# Designing a minibinder for a NifU N-terminal domain protein

The target is NIF system FeS cluster assembly NifU N-terminal domain-containing protein.

Target sequence: MNDFAKLFEFEDLGQVLVMLDRGDDGPEVRLYFKPDGLGVCSVACSNFPGDEDEQWDHAEKGFATVDSQGVHSIVAKAMKVVPASLG

Starting binder: GELRKIRRPIVDDDGRPMTLEIWEDPEASLSLEEFIEKYGPPPVKDPERREEAKRRALEILRAAQ

This is the structural model for those sequences.
Amino acid sequence: MNDFAKLFEFEDLGQVLVMLDRGDDGPEVRLYFKPDGLGVCSVACSNFPGDEDEQWDHAEKGFATVDSQGVHSIVAKAMKVVPASLG
Amino acid sequence: GELRKIRRPIVDDDGRPMTLEIWEDPEASLSLEEFIEKYGPPPVKDPERREEAKRRALEILRAAQ
Repeated sequence: MNDFAKLFEFEDLGQVLVMLDRGDDGPEVRLYFKPDGLGVCSVACSNFPGDEDEQWDHAEKGFATVDSQGVHSIVAKAMKVVPASLG
Repeated sequence: GELRKIRRPIVDDDGRPMTLEIWEDPEASLSLEEFIEKYGPPPVKDPERREEAKRRALEILRAAQ
């Protein structure tokens, strides 16, 4: 079982890699994706409550429960914003 | 050289705040696998397992080919 990464594949969005990561604001669940013709993007949920150990517990639970429907919703919305963010 | 990234706050459909990061790669030269291999730090809280985490993430990406 892979405790650090999950891969989801969608006909409309392609591959999305979900990882536990340490971002600028602490532990996070980060979703990596690559829009056609653009560089890699990611979107993250972070700023969990508590001290660092508690923040890791929140992130690990989020990672453990992430599913295809939730991933699609998050990445589809992020992809709509990517072109405007580039320019 | 290292890629530069753009960070932008966004919200999901439920209004939850999230951060979007876009790595500037104008030639779209890196696949997800290549990106993780080159720039993906191990995301685990335990530094002793850092390289294992990276290897396992690459394993999933390679298996999906």

Every structure and outcome here comes from computational prediction, not from an experiment.

## The strands and their neighbors

Q: Which better describes V11L+I22D+L32D: a stronger binder than the starting design, or a weaker one?

A: A far weaker one, by prediction. Binder I22, on the second strand, normally rests against the target's C41, V82 and L86, and L32, in the first helix, against its Q15, Y32, F33 and V40. V11 only grazes target K77. The mutant has no reliable placement, plausibly because charged aspartates are costly to bury in these greasy patches.

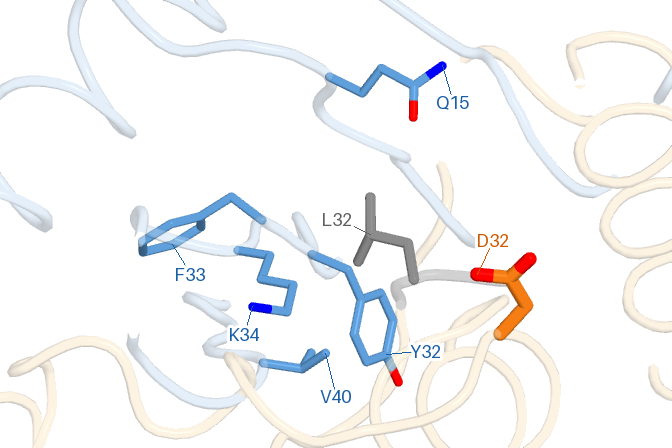
L32D overlaid on the earlier pose near target Y32, F33 and V40, with the old side chain gray, the new one orange and target residues blue. Dashes in these pictures mark polar contacts in a single prediction; the description keeps to bonds found in a majority of the models.

Q: Is I6L+L20V+L32Q a stronger or weaker binder than the starting design?

A: Much weaker in the model. Again, no dependable pose emerges. Valine shortens binder L20, which lies against target V81 and V82, while glutamine makes position 32 polar. Either could matter more than changing the peripheral I6.

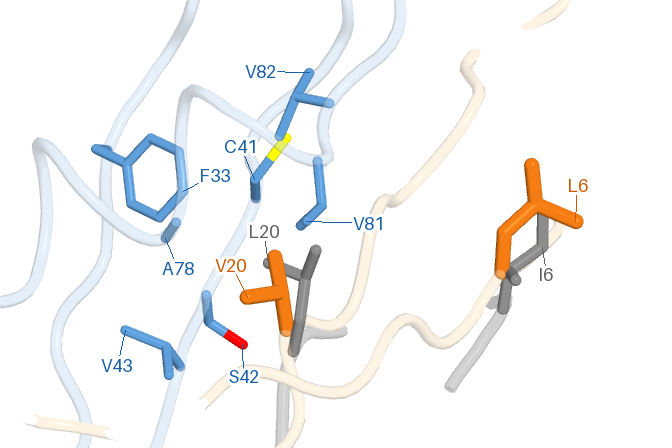
L20V and I6L, with target residues including V81 and V82.

Q: Assume R8S+K45Y is introduced. Is binding predicted to drop?

A: Yes. On the binder's first strand, R8 hydrogen-bonds to target S85, whereas serine merely brushes target V81. In the long loop, tyrosine leans on target W56 just as lysine does. The lost bond is a possible cause.

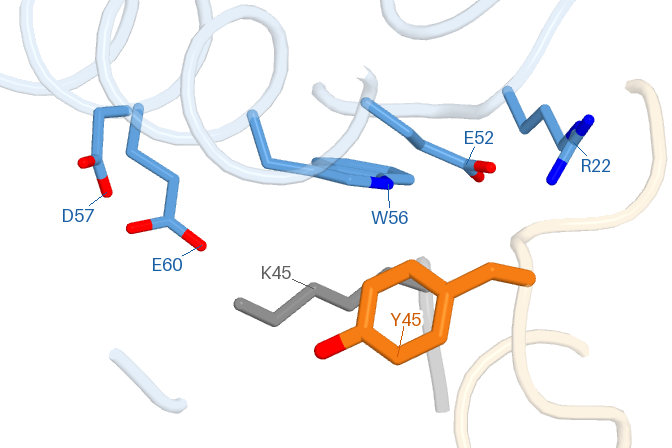
K45Y, with target W56 and its neighbors.

Q: Does I10F+W23Y+S29E weaken the interaction?

A: No, it is predicted to tighten. On the first strand, binder F10 keeps isoleucine's contacts with target V43 and A78 and also reaches K77 and V81. Binder Y23 preserves the backbone pairing with target V40, adding packing against Y32 and a hydrogen bond to S42. In the following loop, E29 makes a new salt bridge with target K34. Any of these could help, and all are carried forward in the current lead.

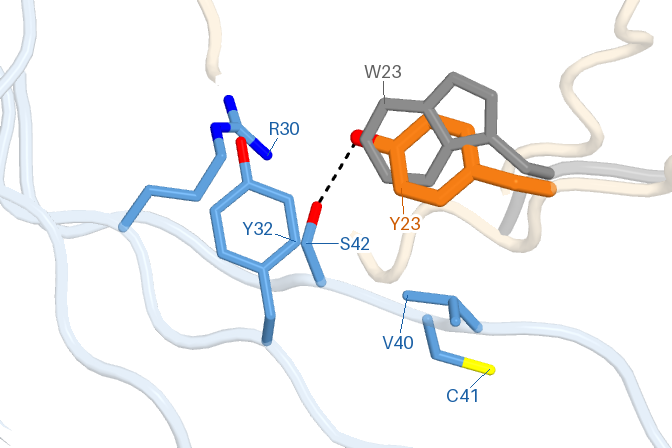
W23Y, with target Y32, V40, C41 and S42.

## The second helix

Q: Is L61A deleterious to binding?

A: Yes, the prediction is deleterious. Binder L61 lightly touches target L7 and L17, and alanine makes no lasting contact. Even this marginal hydrophobic cover seems useful, though leucine may also support the helix itself.

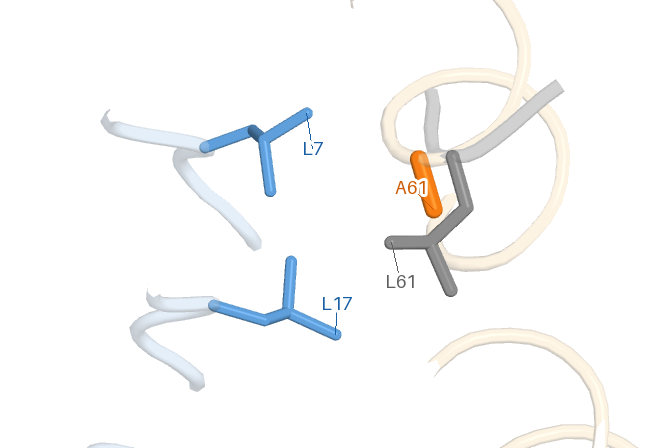
L61A, with target L7 and L17.

## The central strand and long loop

Q: Which better describes E21Q+S31M+P43Y: stronger than the current lead, or weaker?

A: Far weaker, as modelled. Binder Q21 keeps its backbone pairing with target S42 but loses the salt bridge to R30. M31 finds no stable partner. Y43 contacts target A5, whereas proline skims D21 and R22, and the binder shifts position. The bulky loop residue may contribute to that shift.

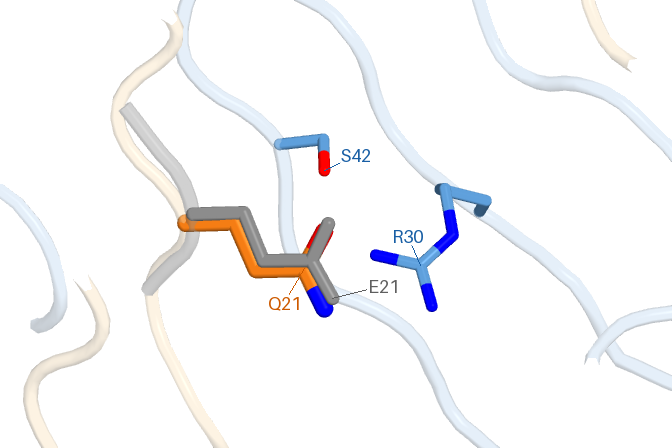
E21Q, with target R30 and S42.

Q: Is E21Q+P42H+A53G stronger or weaker than the current lead?

A: Neither; it is predicted to be about on par. The salt bridge to target R30 disappears again, so it looks dispensable here. Binder H42 trades packing on target Y32 for hydrogen bonds with D21 and R22, while G53, in the second helix, loses contact with target F4. Gains and losses may cancel.

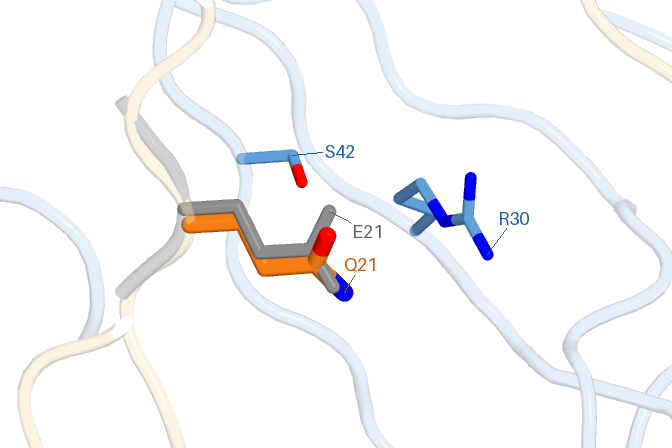
E21Q in this mutant, beside target R30 and S42.

Q: Suppose we introduce L20I+Y23H+L32M. Is binding predicted to drop?

A: Yes, it falls. Binder I20 retains target V81 and V82 and gains A78, but lets go of F33, C41 and V43. H23 keeps its hydrogen bonds but loses target Y32, while M32 preserves leucine's contacts and adds target F33. Isoleucine's branching near the backbone may fit poorly, although it isn't tested alone.

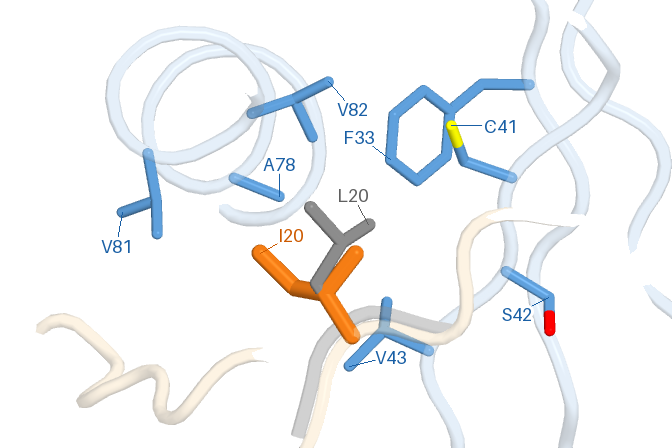
L20I, with target F33, C41, V43, V81 and V82.

Q: Does P43H weaken the interaction?

A: No, the computed interaction tightens. Binder P43 hardly reaches target D21 and R22, whereas histidine lies against target R30 and hydrogen-bonds to it. A compact polar ring appears to suit this spot, offering a bond that proline's side chain cannot. P43H joins the current lead.

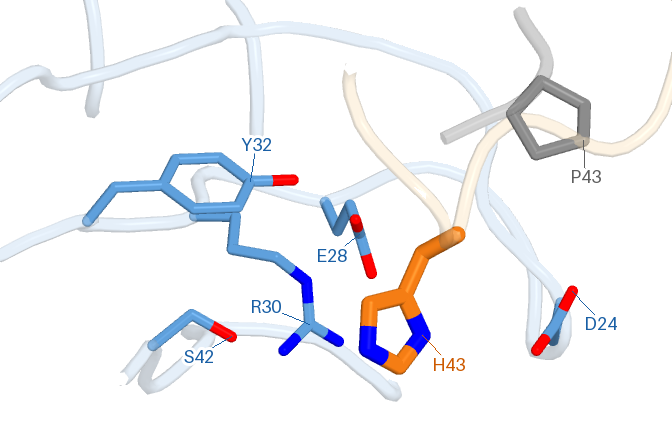
P43H, with the old binder overlaid on the new pose, near target E28, R30 and Y32.

## Loops and strands around the rim

Q: Is D13S deleterious to binding?

A: Yes, it is expected to be. In the loop between the strands, binder D13 forms a salt bridge with target K77 and a hydrogen bond with S73. Serine keeps neither, the pose moves, and binder F10 slips off target A78 and V81. The aspartate probably anchors this end.

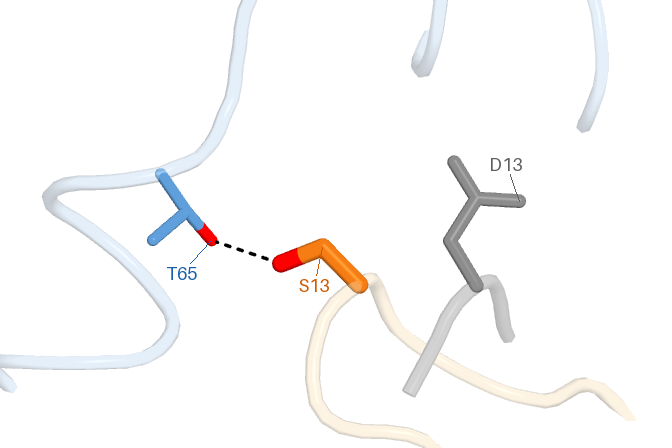
D13S, with the old binder overlaid on the new pose and target T65 shown.

Q: Which better describes P26E+E27D: stronger than the current lead, or weaker?

A: Neither; predicted binding is about equivalent. These binder loop positions have no persistent target contact before or after, which probably explains their tolerance.

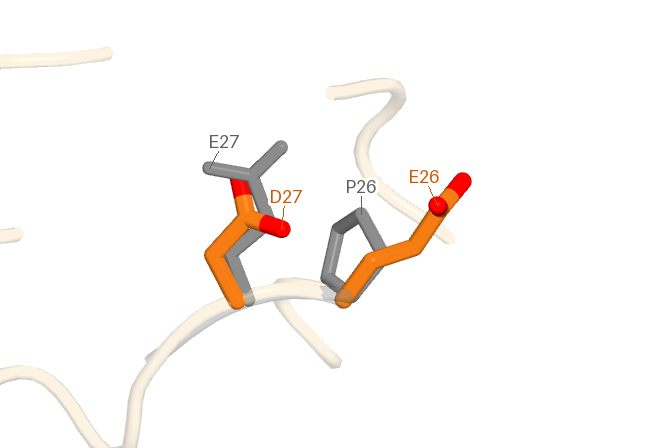
P26E and E27D, with no target residue close enough to draw.

Q: Is R8K+I22V stronger or weaker than the current lead?

A: Weaker, by prediction. Binder K8 settles against target P83, which arginine only grazes. I22 spans the target's L38, C41, P83 and L86, but the shorter valine holds only C41. An underfilled pocket is the likelier explanation.

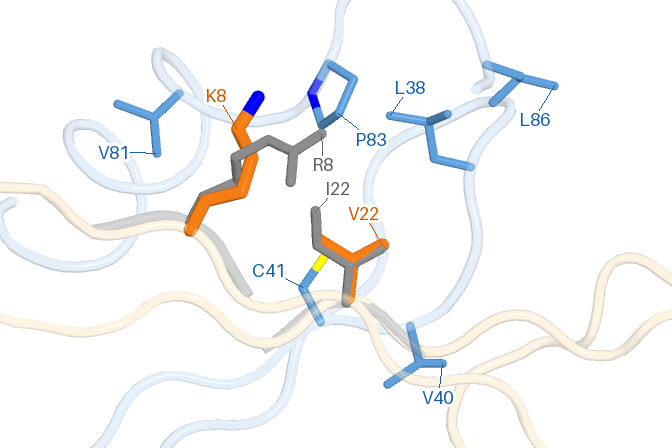
I22V and R8K, with target L38, C41, P83 and L86.

Q: Assume P26E is introduced alone. Is binding predicted to drop?

A: No, it is predicted to stay about level. Neither proline nor glutamate engages the target from this loop, and the minor contact changes elsewhere have no evident net effect.

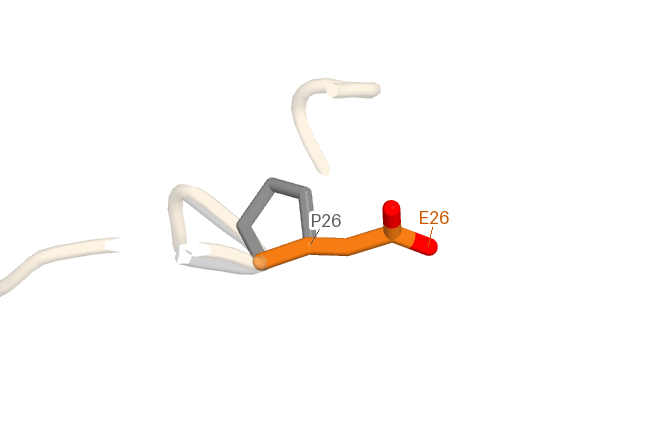
P26E, with no target residue near enough to show.

Q: Does E21Y+I22F+E29A weaken the interaction?

A: Yes, in the model it does. Binder Y21 lies against target R30, and A29 gives up the salt bridge to target K34. F22 exchanges target L38 and P83 for V82 and S85, while nearby binder L20 loses target C41 and V82. The larger ring may disturb its neighbor's packing.

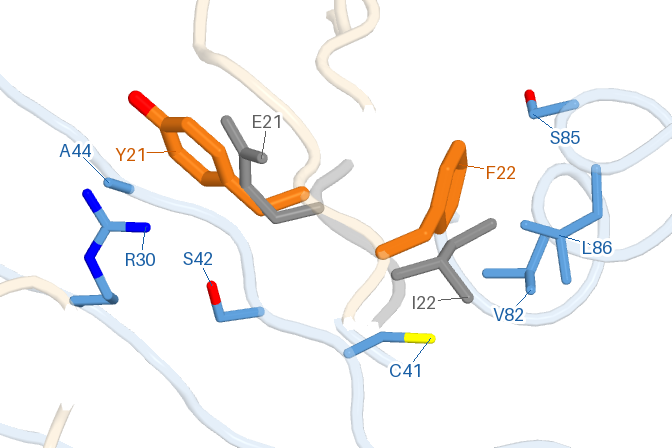
I22F and E21Y, with target R30, C41, V82 and L86.

Q: Is E29P+L30V deleterious to binding?

A: No, it is predicted to be roughly neutral. Binder P29 loses the salt bridge to target K34 and the packing against G37 and L38. Position 30 stays peripheral. The bridge thus seems optional, unless a stiffer loop compensates.

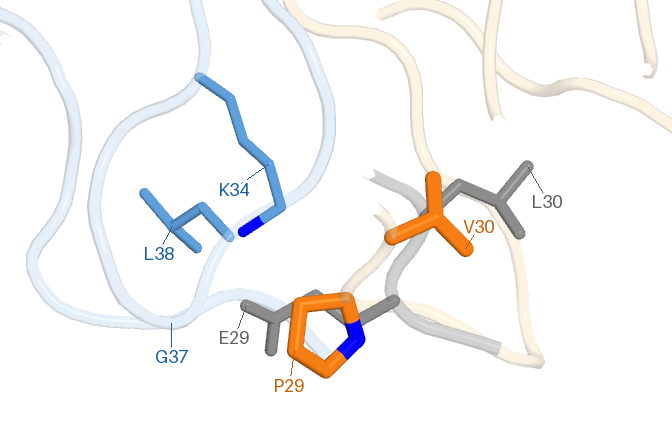
E29P and L30V, with target K34, G37 and L38.

## Packing across the target's sheet

Q: Which better describes I22L+H43P: stronger than the current lead, or weaker?

A: Far weaker, as computed. Binder P43 touches target M19 but forfeits the hydrogen bond to R30, undoing an earlier gain. Like phenylalanine, L22 loses target L38 and P83, and binder L20 pulls away from target F33 and C41. Both substitutions may contribute.

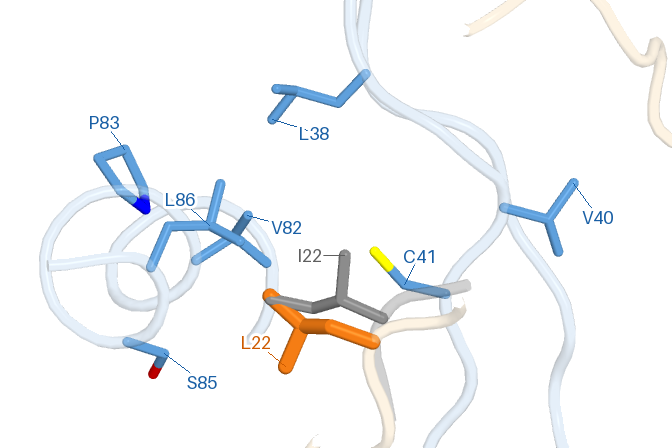
I22L, with target L38, C41, P83 and L86.

Q: Is A28R+I60V stronger or weaker than the current lead?

A: Stronger, by prediction. Binder position 28 has no consistent target contact as either residue. In the second helix, V60 keeps target A5 and L7 and swaps K6 for N2, while binder E59 gains a hydrogen bond to that same N2. The smaller valine may seat the helix better, but the contacts don't settle which substitution helps. Both are kept.

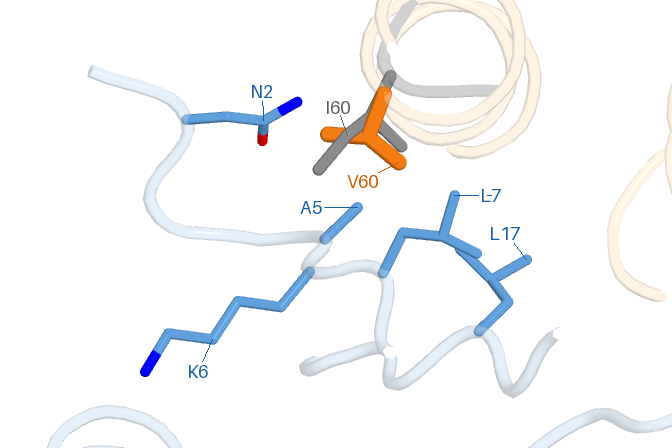
I60V, with target N2, A5, K6 and L7.

## What this target wants

The best design carries I10F+W23Y+A28R+S29E+P43H+I60V and is predicted to bind far better than the start.

Final binder: GELRKIRRPFVDDDGRPMTLEIYEDPERELSLEEFIEKYGPPHVKDPERREEAKRRALEVLRAAQ

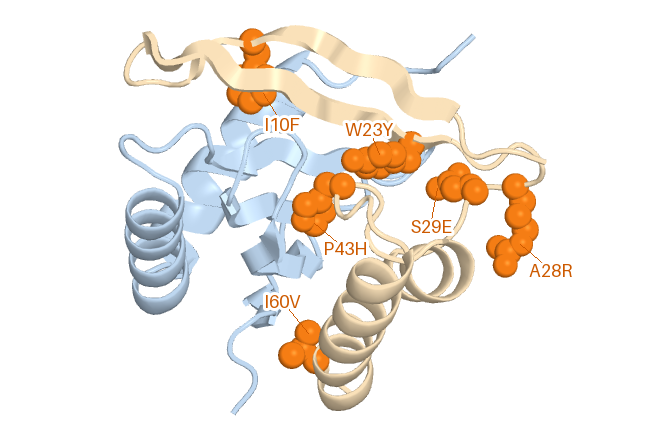
The final complex, with the target pale blue, the binder pale orange and changed side chains as orange spheres.

The predictions favor a binder strand whose positions 21 and 23 pair with the backbone of target S42 and V40. Around it, they favor shape-matched hydrophobic residues: F10 against the target's helix at A78 and V81, L20 and I22 around its C41, and L32 on its Y32 and V40. Binder V60 and L61 cover target L7, and Y23 offers a hydrogen bond to target S42.

The clearest polar preferences are binder D13, opposite target K77, and H43, beside target R30 and Y32. The salt bridges from binder positions 21 and 29 appear negotiable, and positions 26 and 27 tolerate the acidic residues tried.

The predictions argue against trimming D13 or L61, or returning position 43 to proline. Every mutant that replaces L20, I22 or L32 also fares worse, so charged, polar or reshaped side chains there look risky, although those substitutions always come in combinations.